# A nanobody at the surface of an SCP-like protein

The target is an SCP-like extracellular protein from Alphaproteobacteria, possibly a single domain of it.

Target sequence: MRILPVLAVLLLATPAAAQEPFASRVLDAHNSERAAVGTAPLTWSEPLERDAQAWAETLARKGGGLEHADQRGQGENLWMGPANAYSVEQMVAGWAAEKRYYSPGVFADVVQSGNVVGHYTQIVWRSTTEVGCAVARAAENEVLVCRYGPPGNYIGKTAY

Starting nanobody: EVQLVESGGGVVQPGGSLRLSCVASRITFSGSTVAWYRQTPGNQRDWLATIDHFGLKAYADSVKGRFTVSRDNAKNTVYLQMNSLRPEDTALYYCRDFYYGYWGQGTLVTVSS

Predicted starting complex, target first:
């Protein structure tokens, strides 16, 4: 009677080709802009993400235009457009493009007529340490909300 | 009495071109993402093209390479240049802004065979 050894077959799971998680894609887009100006990278905040999700769902259902939530103690960036038209990287790049109107040492309380910089200055705001974002879709709308803590864009302060 | 007004529709032969305009009154486009849609009877609106407030453009696959969206903020206007038109491009064309949430009334494009 021959006893065969039990061969434990270790299945090496090949890593599936996976899309980067949403949080990493948003963080990379923000932190690339922060690295360019020398501010410390943001970290992801699940509480801010949950608040962003609730507001994104509200705006997507309403189907109208953009509206800031009443959220004391958080910064907020908003994006709305057609569903499935833009990547999150493109949405953040649209905010960051405002940098062409921003001069270091002069802040958004002096936003010039016709020029908005507040999305960009929030992205790179030195004292902001956390971000949480969410995308919601309803019908033909897609909404991105990002929330920031501590909030940036204080009147009379510089972003970096 | 905010209005988005589309114009430039009409009848054109296959292979032809049209340029649509969307002009806003009582609001400004300079801070808004604006998109073009089209609709045929009995169907939902189809998104075609979008331009954001800094000029980043996106297109549906069905029109990519044939249609171009652009903006002229000084004229408070967004354009859709439509080239190489086909009979299936026959539709009512709308513009929409995403900042204020308004739609235009539409302009008809007919591509006759």
């Amino acid at each position: 009677m021959r006893i065969l050894p039990v061969l434990a077959v270790l299945l090496l799971a090949t890593p599936a080709a996976a899309q980067e998680p949403f949080a990493s894609r948003v963080l990379d887009a923000h932190n690339s802009e922060r690295a360019a100006v020398g501010t410390a990278p943001l970290t992801w905040s699940e509480p801010l993400e949950r608040d962003a999700q609730a507001w994104a769902e509200t705006l997507a259902r309403k189907g109208g235009g953009l509206e800031h939530a009443d959220q004391r103690g958080q910064g907020e960036n908003l994006w709305m457009g057609p569903a499935n038209a833009y990547s999150v990287e493109q949405m953040v790049a649209g905010w960051a493009a405002e940098k062409r109107y921003y001069s270091p040492g002069v802040f958004a309380d002096v936003v010039q007529s016709g020029n908005v910089v507040g999305h960009y200055t929030q992205i790179v705001w030195r004292s902001t340490t956390e971000v949480g974002c969410a995308v919601a879709r309803a019908a033909e709308n897609e909404v991105l909300v990002c929330r920031y803590g501590p909030p940036g864009n204080y009147i009379g302060k510089t972003a970096y | 009495e905010v209005q988005l007004v589309e114009s430039g529709g009409g009848v054109v032969q296959p292979g032809g071109s049209l340029r649509l305009s969307c002009v806003a009154s009582r609001i400004t486009f300079s801070g808004s993402t604006v998109a073009w849609y089209r609709q045929t009877p009995g169907n939902q609106r189809d998104w075609l093209a979008t331009i954001d407030h800094f000029g980043l453009k996106a297109y549906a696959d069905s029109v990519k390479g044939r249609f171009t969206v652009s903006r002229d903020n000084a004229k408070n206007t967004v354009y859709l240049q439509m080239n190489s038109l086909r009979p299936e491009d026959t539709a009512l064309y709308y513009c929409r802004d995403f900042y204020y949430g308004y739609w235009g009334q539409g302009t008809l494009v007919t591509v006759s065979s």

All structures and binding changes described here are computed predictions, not measurements.

## CDR2 and CDR3 around the target's Trp79–Pro82 strand

The first step changes the binder's Asp52 (numbered sequentially along the chain) to Phe. This CDR2 aspartate only grazes the target's Tyr86 and Gly94. If the binder acquires the substitution, the complex is predicted to be far less stable, so the starting design remains the parent sequence. Phe52 rests against target Trp79 and Gly94, but binder Thr50 and Ala58 lose their packing on target Pro82 and Ala85. The large ring probably makes its contacts by displacing the rest of the loop.

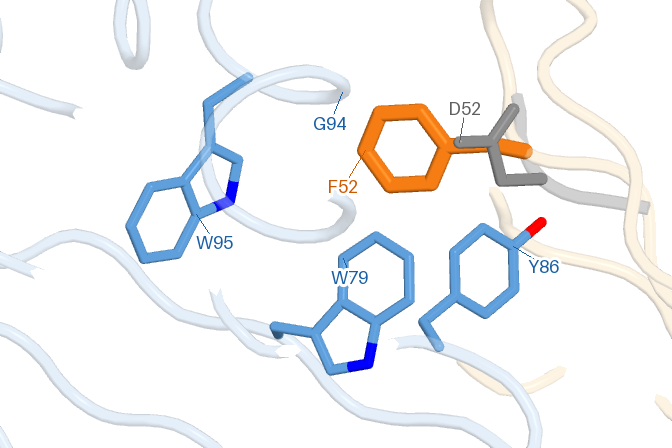
Asp52 to Phe, with the old side chain gray, the new one orange, and target Trp79, Tyr86, Gly94 and Trp95 blue. Throughout, dashed lines are the polar contacts of just the one model drawn; the description keeps to bonds found in a majority of the models.

In CDR3, Phe98 to Ile replaces a ring that lies across the target's Met80, Gly81 and Pro82. The variant performs far worse than the parent sequence in the prediction and is dropped. It cannot be placed reliably on the target. Since glycine has no side chain, this stretch of strand plausibly offers a flat surface that suits a ring better than a branched chain.

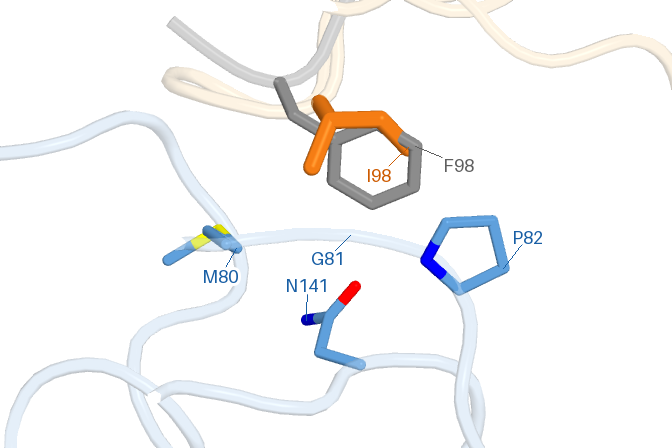
Phe98 to Ile, overlaid on the parent pose, with target Met80, Gly81, Pro82 and Asn141.

The next step pairs His53 to Gly in CDR2 with Gly101 to Glu in CDR3. The histidine sits against target Gly94, while the glycine brushes target Gly64 and Gly65. The variant is expected to bind far less tightly, and neither substitution is kept. No dependable binding mode emerges. A looser CDR2 or a crowded CDR3 could be responsible, but the two effects cannot be separated.

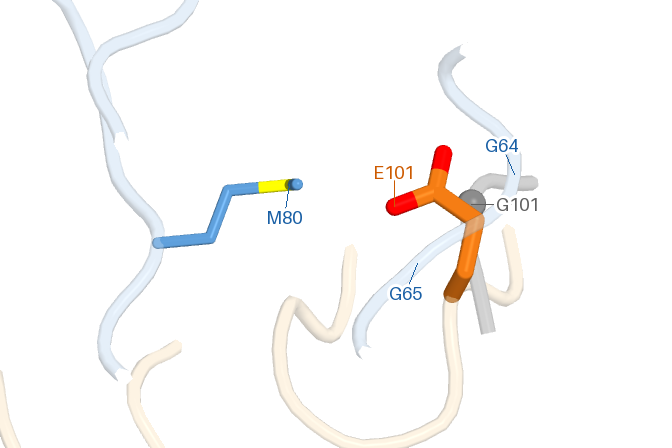
Gly101 to Glu, with target Gly64, Gly65 and Met80.

Phe98 to Pro returns to the binder's ring over target Met80, Gly81 and Pro82. The computed outcome is a large loss, and the parent sequence stands. The binder's placement is again uncertain. Proline, like isoleucine, lacks an aromatic face, and it may also distort the loop backbone.

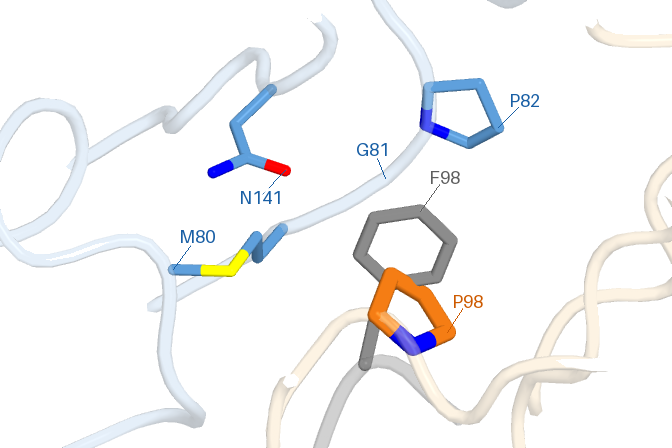
Phe98 to Pro, overlaid on the parent pose, with target Met80, Gly81, Pro82 and Asn141.

Arg96 to Gln and Phe98 to Leu then enter CDR3 together. The arginine hydrogen-bonds to the target's Gly63 backbone and to its Asn141, while the phenylalanine covers the strand. According to the structural model, the pair greatly decreases binding, and it is discarded. No trustworthy complex is found. The result fits a need for the ring, although losing the arginine's reach may also contribute.

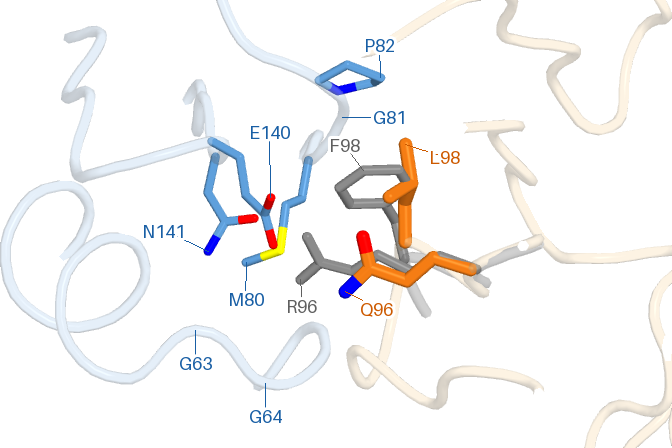
Arg96 to Gln and Phe98 to Leu, overlaid on the parent pose, with target Gly63, Gly64, Met80, Gly81, Pro82, Glu140 and Asn141.

## CDR3 beside the target's Leu66

Tyr99 to Leu alters a binder residue that both leans on target Leu66 and forms a backbone-to-backbone hydrogen bond with it. With this substitution the complex is predicted to be more stable, and the variant becomes the parent sequence. Leu99 keeps both interactions, so the contacts alone do not explain the gain.

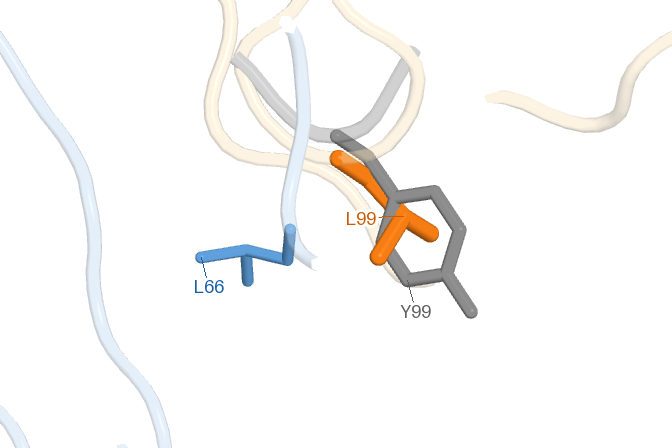
Tyr99 to Leu, beside target Leu66.

Leu99 to Gln puts a polar side chain at the same contact. Against the target, this variant is modelled on par with the parent sequence, which keeps its leucine. Gln99 holds the backbone bond but no longer packs against target Leu66, suggesting that side-chain packing here is dispensable.

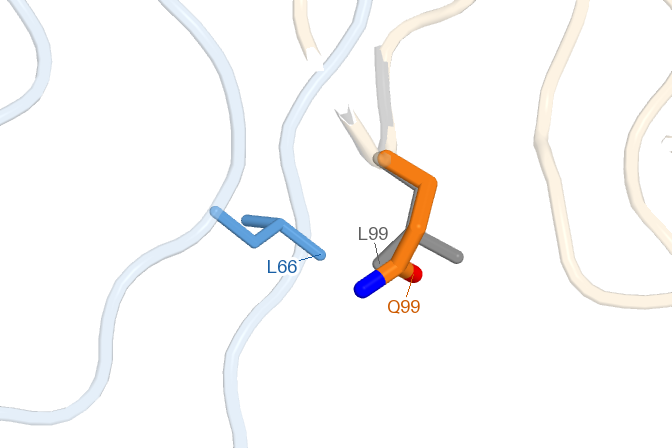
Leu99 to Gln, beside target Leu66.

## Contacts across the three binder loops

In CDR1, Thr33 to Pro changes a residue in faint contact with target Trp79 and Met80. The variant is expected to bind less tightly and is set aside. Pro33 retains only a light touch on Met80. With so little contact to lose, the cost may come from proline's constraint on the backbone.

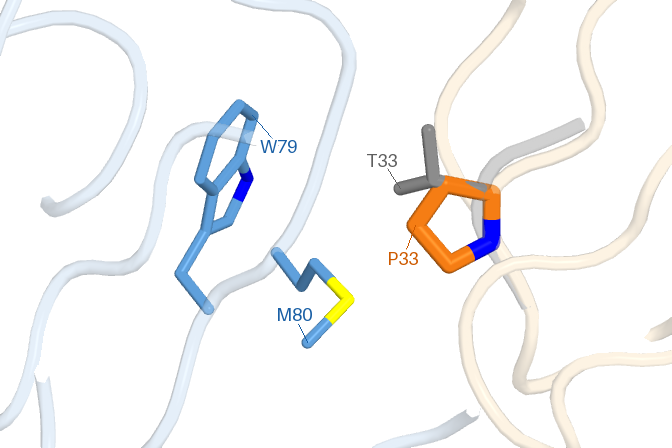
Thr33 to Pro, with target Trp79 and Met80.

Phe54 to Ser removes a CDR2 ring that, in the current parent sequence, lies against target Ala97, Arg100 and Tyr101. The predicted outcome is improved engagement, and the serine is carried forward. Ser54 sits against target Gly94 instead. A small residue may let the loop settle more comfortably on the target's helix, even though the ring's contacts are given up.

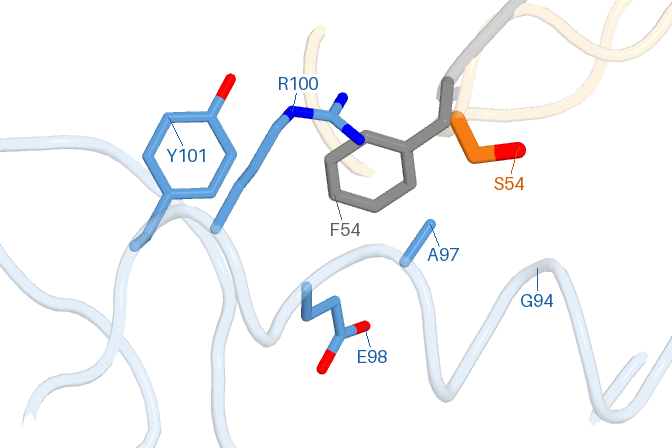
Phe54 to Ser, with target Gly94, Ala97, Glu98, Arg100 and Tyr101.

Farther along CDR2, Lys57 to Ile replaces a residue that only skims target Tyr86. According to the model, binding is essentially unaffected, and the lysine stays. Ile57 is just as peripheral. A backbone hydrogen bond between binder Asp52 and target Tyr86 disappears without evident cost.

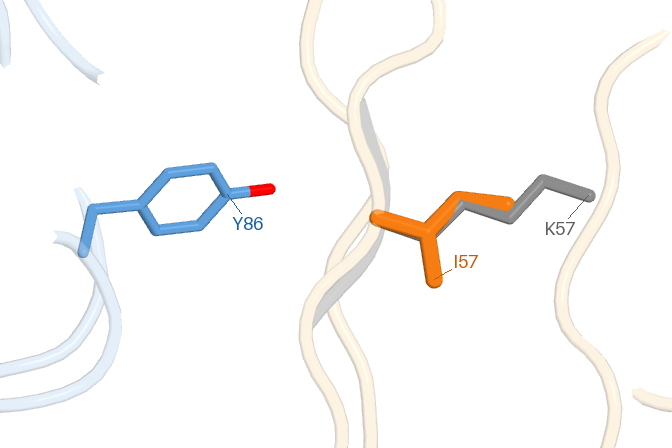
Lys57 to Ile, beside target Tyr86.

Leu99 to Ile exchanges isomers where CDR3 packs and hydrogen-bonds with target Leu66. If the binder takes isoleucine, the complex is predicted to be less stable, so leucine remains. Ile99 keeps the bond but loses the packing, and a backbone hydrogen bond between binder Thr50 and target Tyr86 also goes. Glutamine gives up the same packing without penalty, so the likelier cause is that isoleucine's branch next to the backbone shifts how the binder sits.

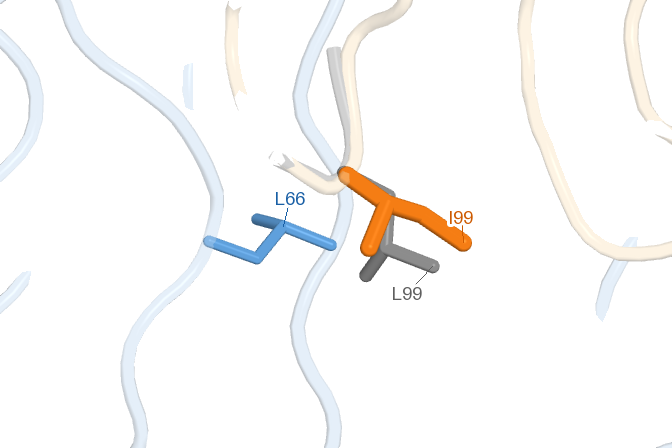
Leu99 to Ile, beside target Leu66.

## CDR1 and CDR2 between the target's strand, Tyr86 and helix

One step combines Thr33 to Gln with Lys57 to Pro. The binder's threonine scarcely reaches target Trp79 and Met80, and its lysine is at the fringe of target Tyr86. The double variant performs better in the prediction and becomes the parent sequence. Gln33 packs against Trp79 and hydrogen-bonds to the Met80 backbone, while Pro57 stays marginal. The longer reach of the amide is a plausible explanation, but proline may also help by stiffening the binder.

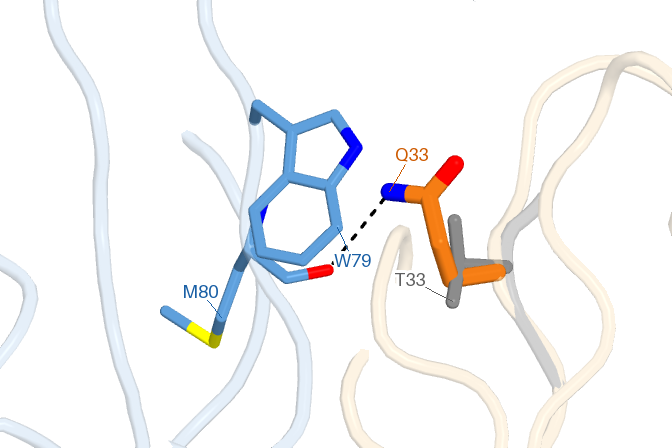
Thr33 to Gln, with target Trp79 and Met80.

Ile51 to Tyr enlarges a CDR2 residue that has only glancing contact with target Tyr86. The variant is expected to bind far less tightly and is not retained. Tyr51 finds no consistent partner on the target. Binder Thr50 and Asp52 lose their backbone hydrogen bonds with Tyr86, and binder Ala58 comes away from target Ala85. Ile51 therefore seems to support the shape of the loop.

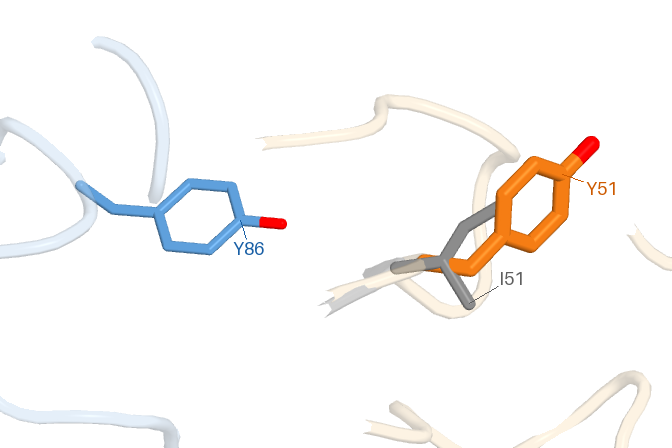
Ile51 to Tyr, near target Tyr86.

His53 to Ser shortens a binder side chain that now packs against target Gly94 and Trp95 and hydrogen-bonds to the Gly94 backbone and to target Glu98. The computed outcome is no appreciable change, and histidine stays. Ser53 merely brushes Gly94. The contacts do not account for this tolerance, though the histidine's bonds may do little more than repay the cost of shedding water.

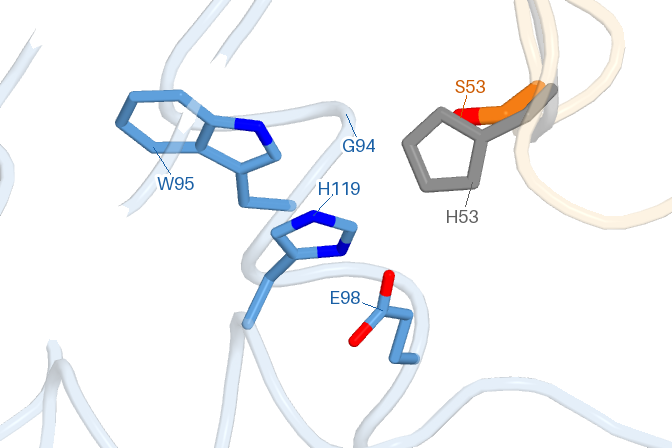
His53 to Ser, with target Gly94, Trp95, Glu98 and His119.

Ile51 to Trp and Ser54 to Asp arrive together in CDR2. Both old residues make only light contact at this stage, the isoleucine with target Tyr86 and the serine with target Gly94, Ala97 and Arg100. The structural model indicates a sharp decrease in binding, and the pair is dropped. The variant has no well-defined position on the target. A bulky ring at 51 may again disturb the loop, though the new charge at 54 cannot be ruled out.

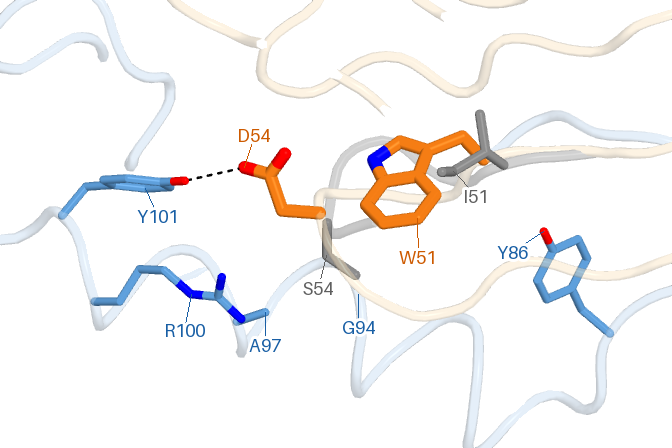
Ile51 to Trp and Ser54 to Asp, with target Tyr86, Gly94, Ala97, Arg100 and Tyr101.

Gln33 to Met replaces the CDR1 amide that lies against target Trp79 and bonds to the target's Met80 backbone. With methionine, the complex is predicted to be less stable, and glutamine is kept. Met33 packs against target Trp79 and Tyr86 but makes no hydrogen bond. Because the two side chains are similar in length, this single substitution suggests that the polar bond matters.

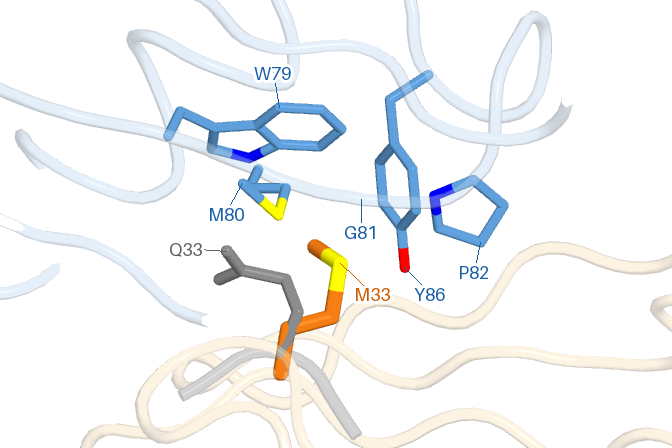
Gln33 to Met, with target Trp79, Met80, Gly81, Pro82 and Tyr86.

Leu56 to Lys changes a CDR2 residue that nestles against target Tyr86 and Gln90 and shares a backbone hydrogen bond with Tyr86. Against the target, the variant is predicted to perform far worse, and the parent sequence is unchanged. Lys56 has no lasting contact. Binder Gln33 leaves target Trp79, and binder Thr50 loses its packing on target Pro82 and its bond with Tyr86. A new salt bridge from binder Arg45 to target Glu140 does not compensate. A charge at this nonpolar contact probably pushes the binder into a different orientation.

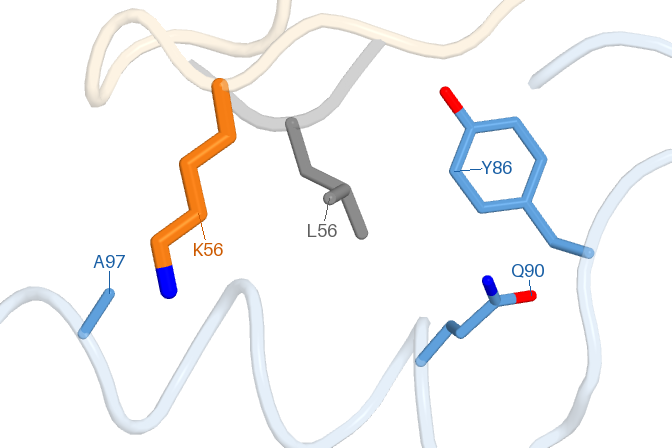
Leu56 to Lys, with target Tyr86, Gln90 and Ala97.

## The interface as a whole

The best design carries Thr33 to Gln, Phe54 to Ser, Lys57 to Pro and Tyr99 to Leu. It is predicted to bind far better than the starting nanobody, and its interface is modelled with confidence.

Final sequence: EVQLVESGGGVVQPGGSLRLSCVASRITFSGSQVAWYRQTPGNQRDWLATIDHSGLPAYADSVKGRFTVSRDNAKNTVYLQMNSLRPEDTALYYCRDFLYGYWGQGTLVTVSS

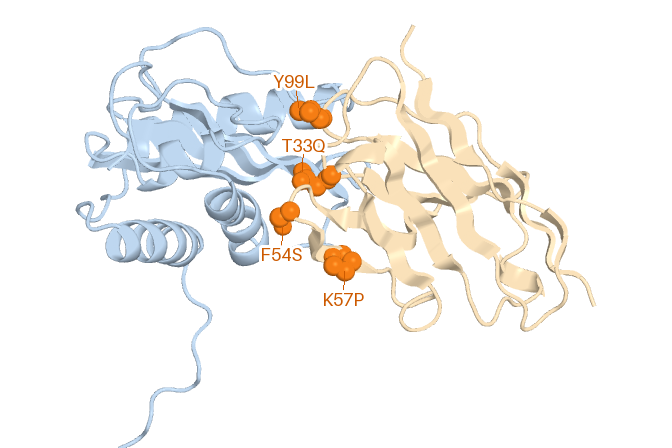
The final complex, with the target pale blue, the binder pale orange and the substituted side chains as orange spheres.

The predictions favor a binder that meets the target's Trp79–Pro82 strand with a phenylalanine ring at 98 and a hydrogen-bonding glutamine at 33. Around target Pro82, Ala85 and Tyr86, the interface rests on binder Trp47, Thr50, Asp52, Leu56 and Ala58, apparently supported by Ile51. In CDR3, Arg96 bonds to target Gly63, Gly64 and Asn141, although it is never changed alone, and leucine or glutamine at 99 suits the backbone pairing with target Leu66. Serine is preferred to phenylalanine at binder position 54, while 53 accepts serine and 57 tolerates varied side chains.

In the binder, the predictions disfavor aromatic bulk at 51 or 52, lysine at 56, proline or methionine at 33, isoleucine at 99, and loss of the ring at 98.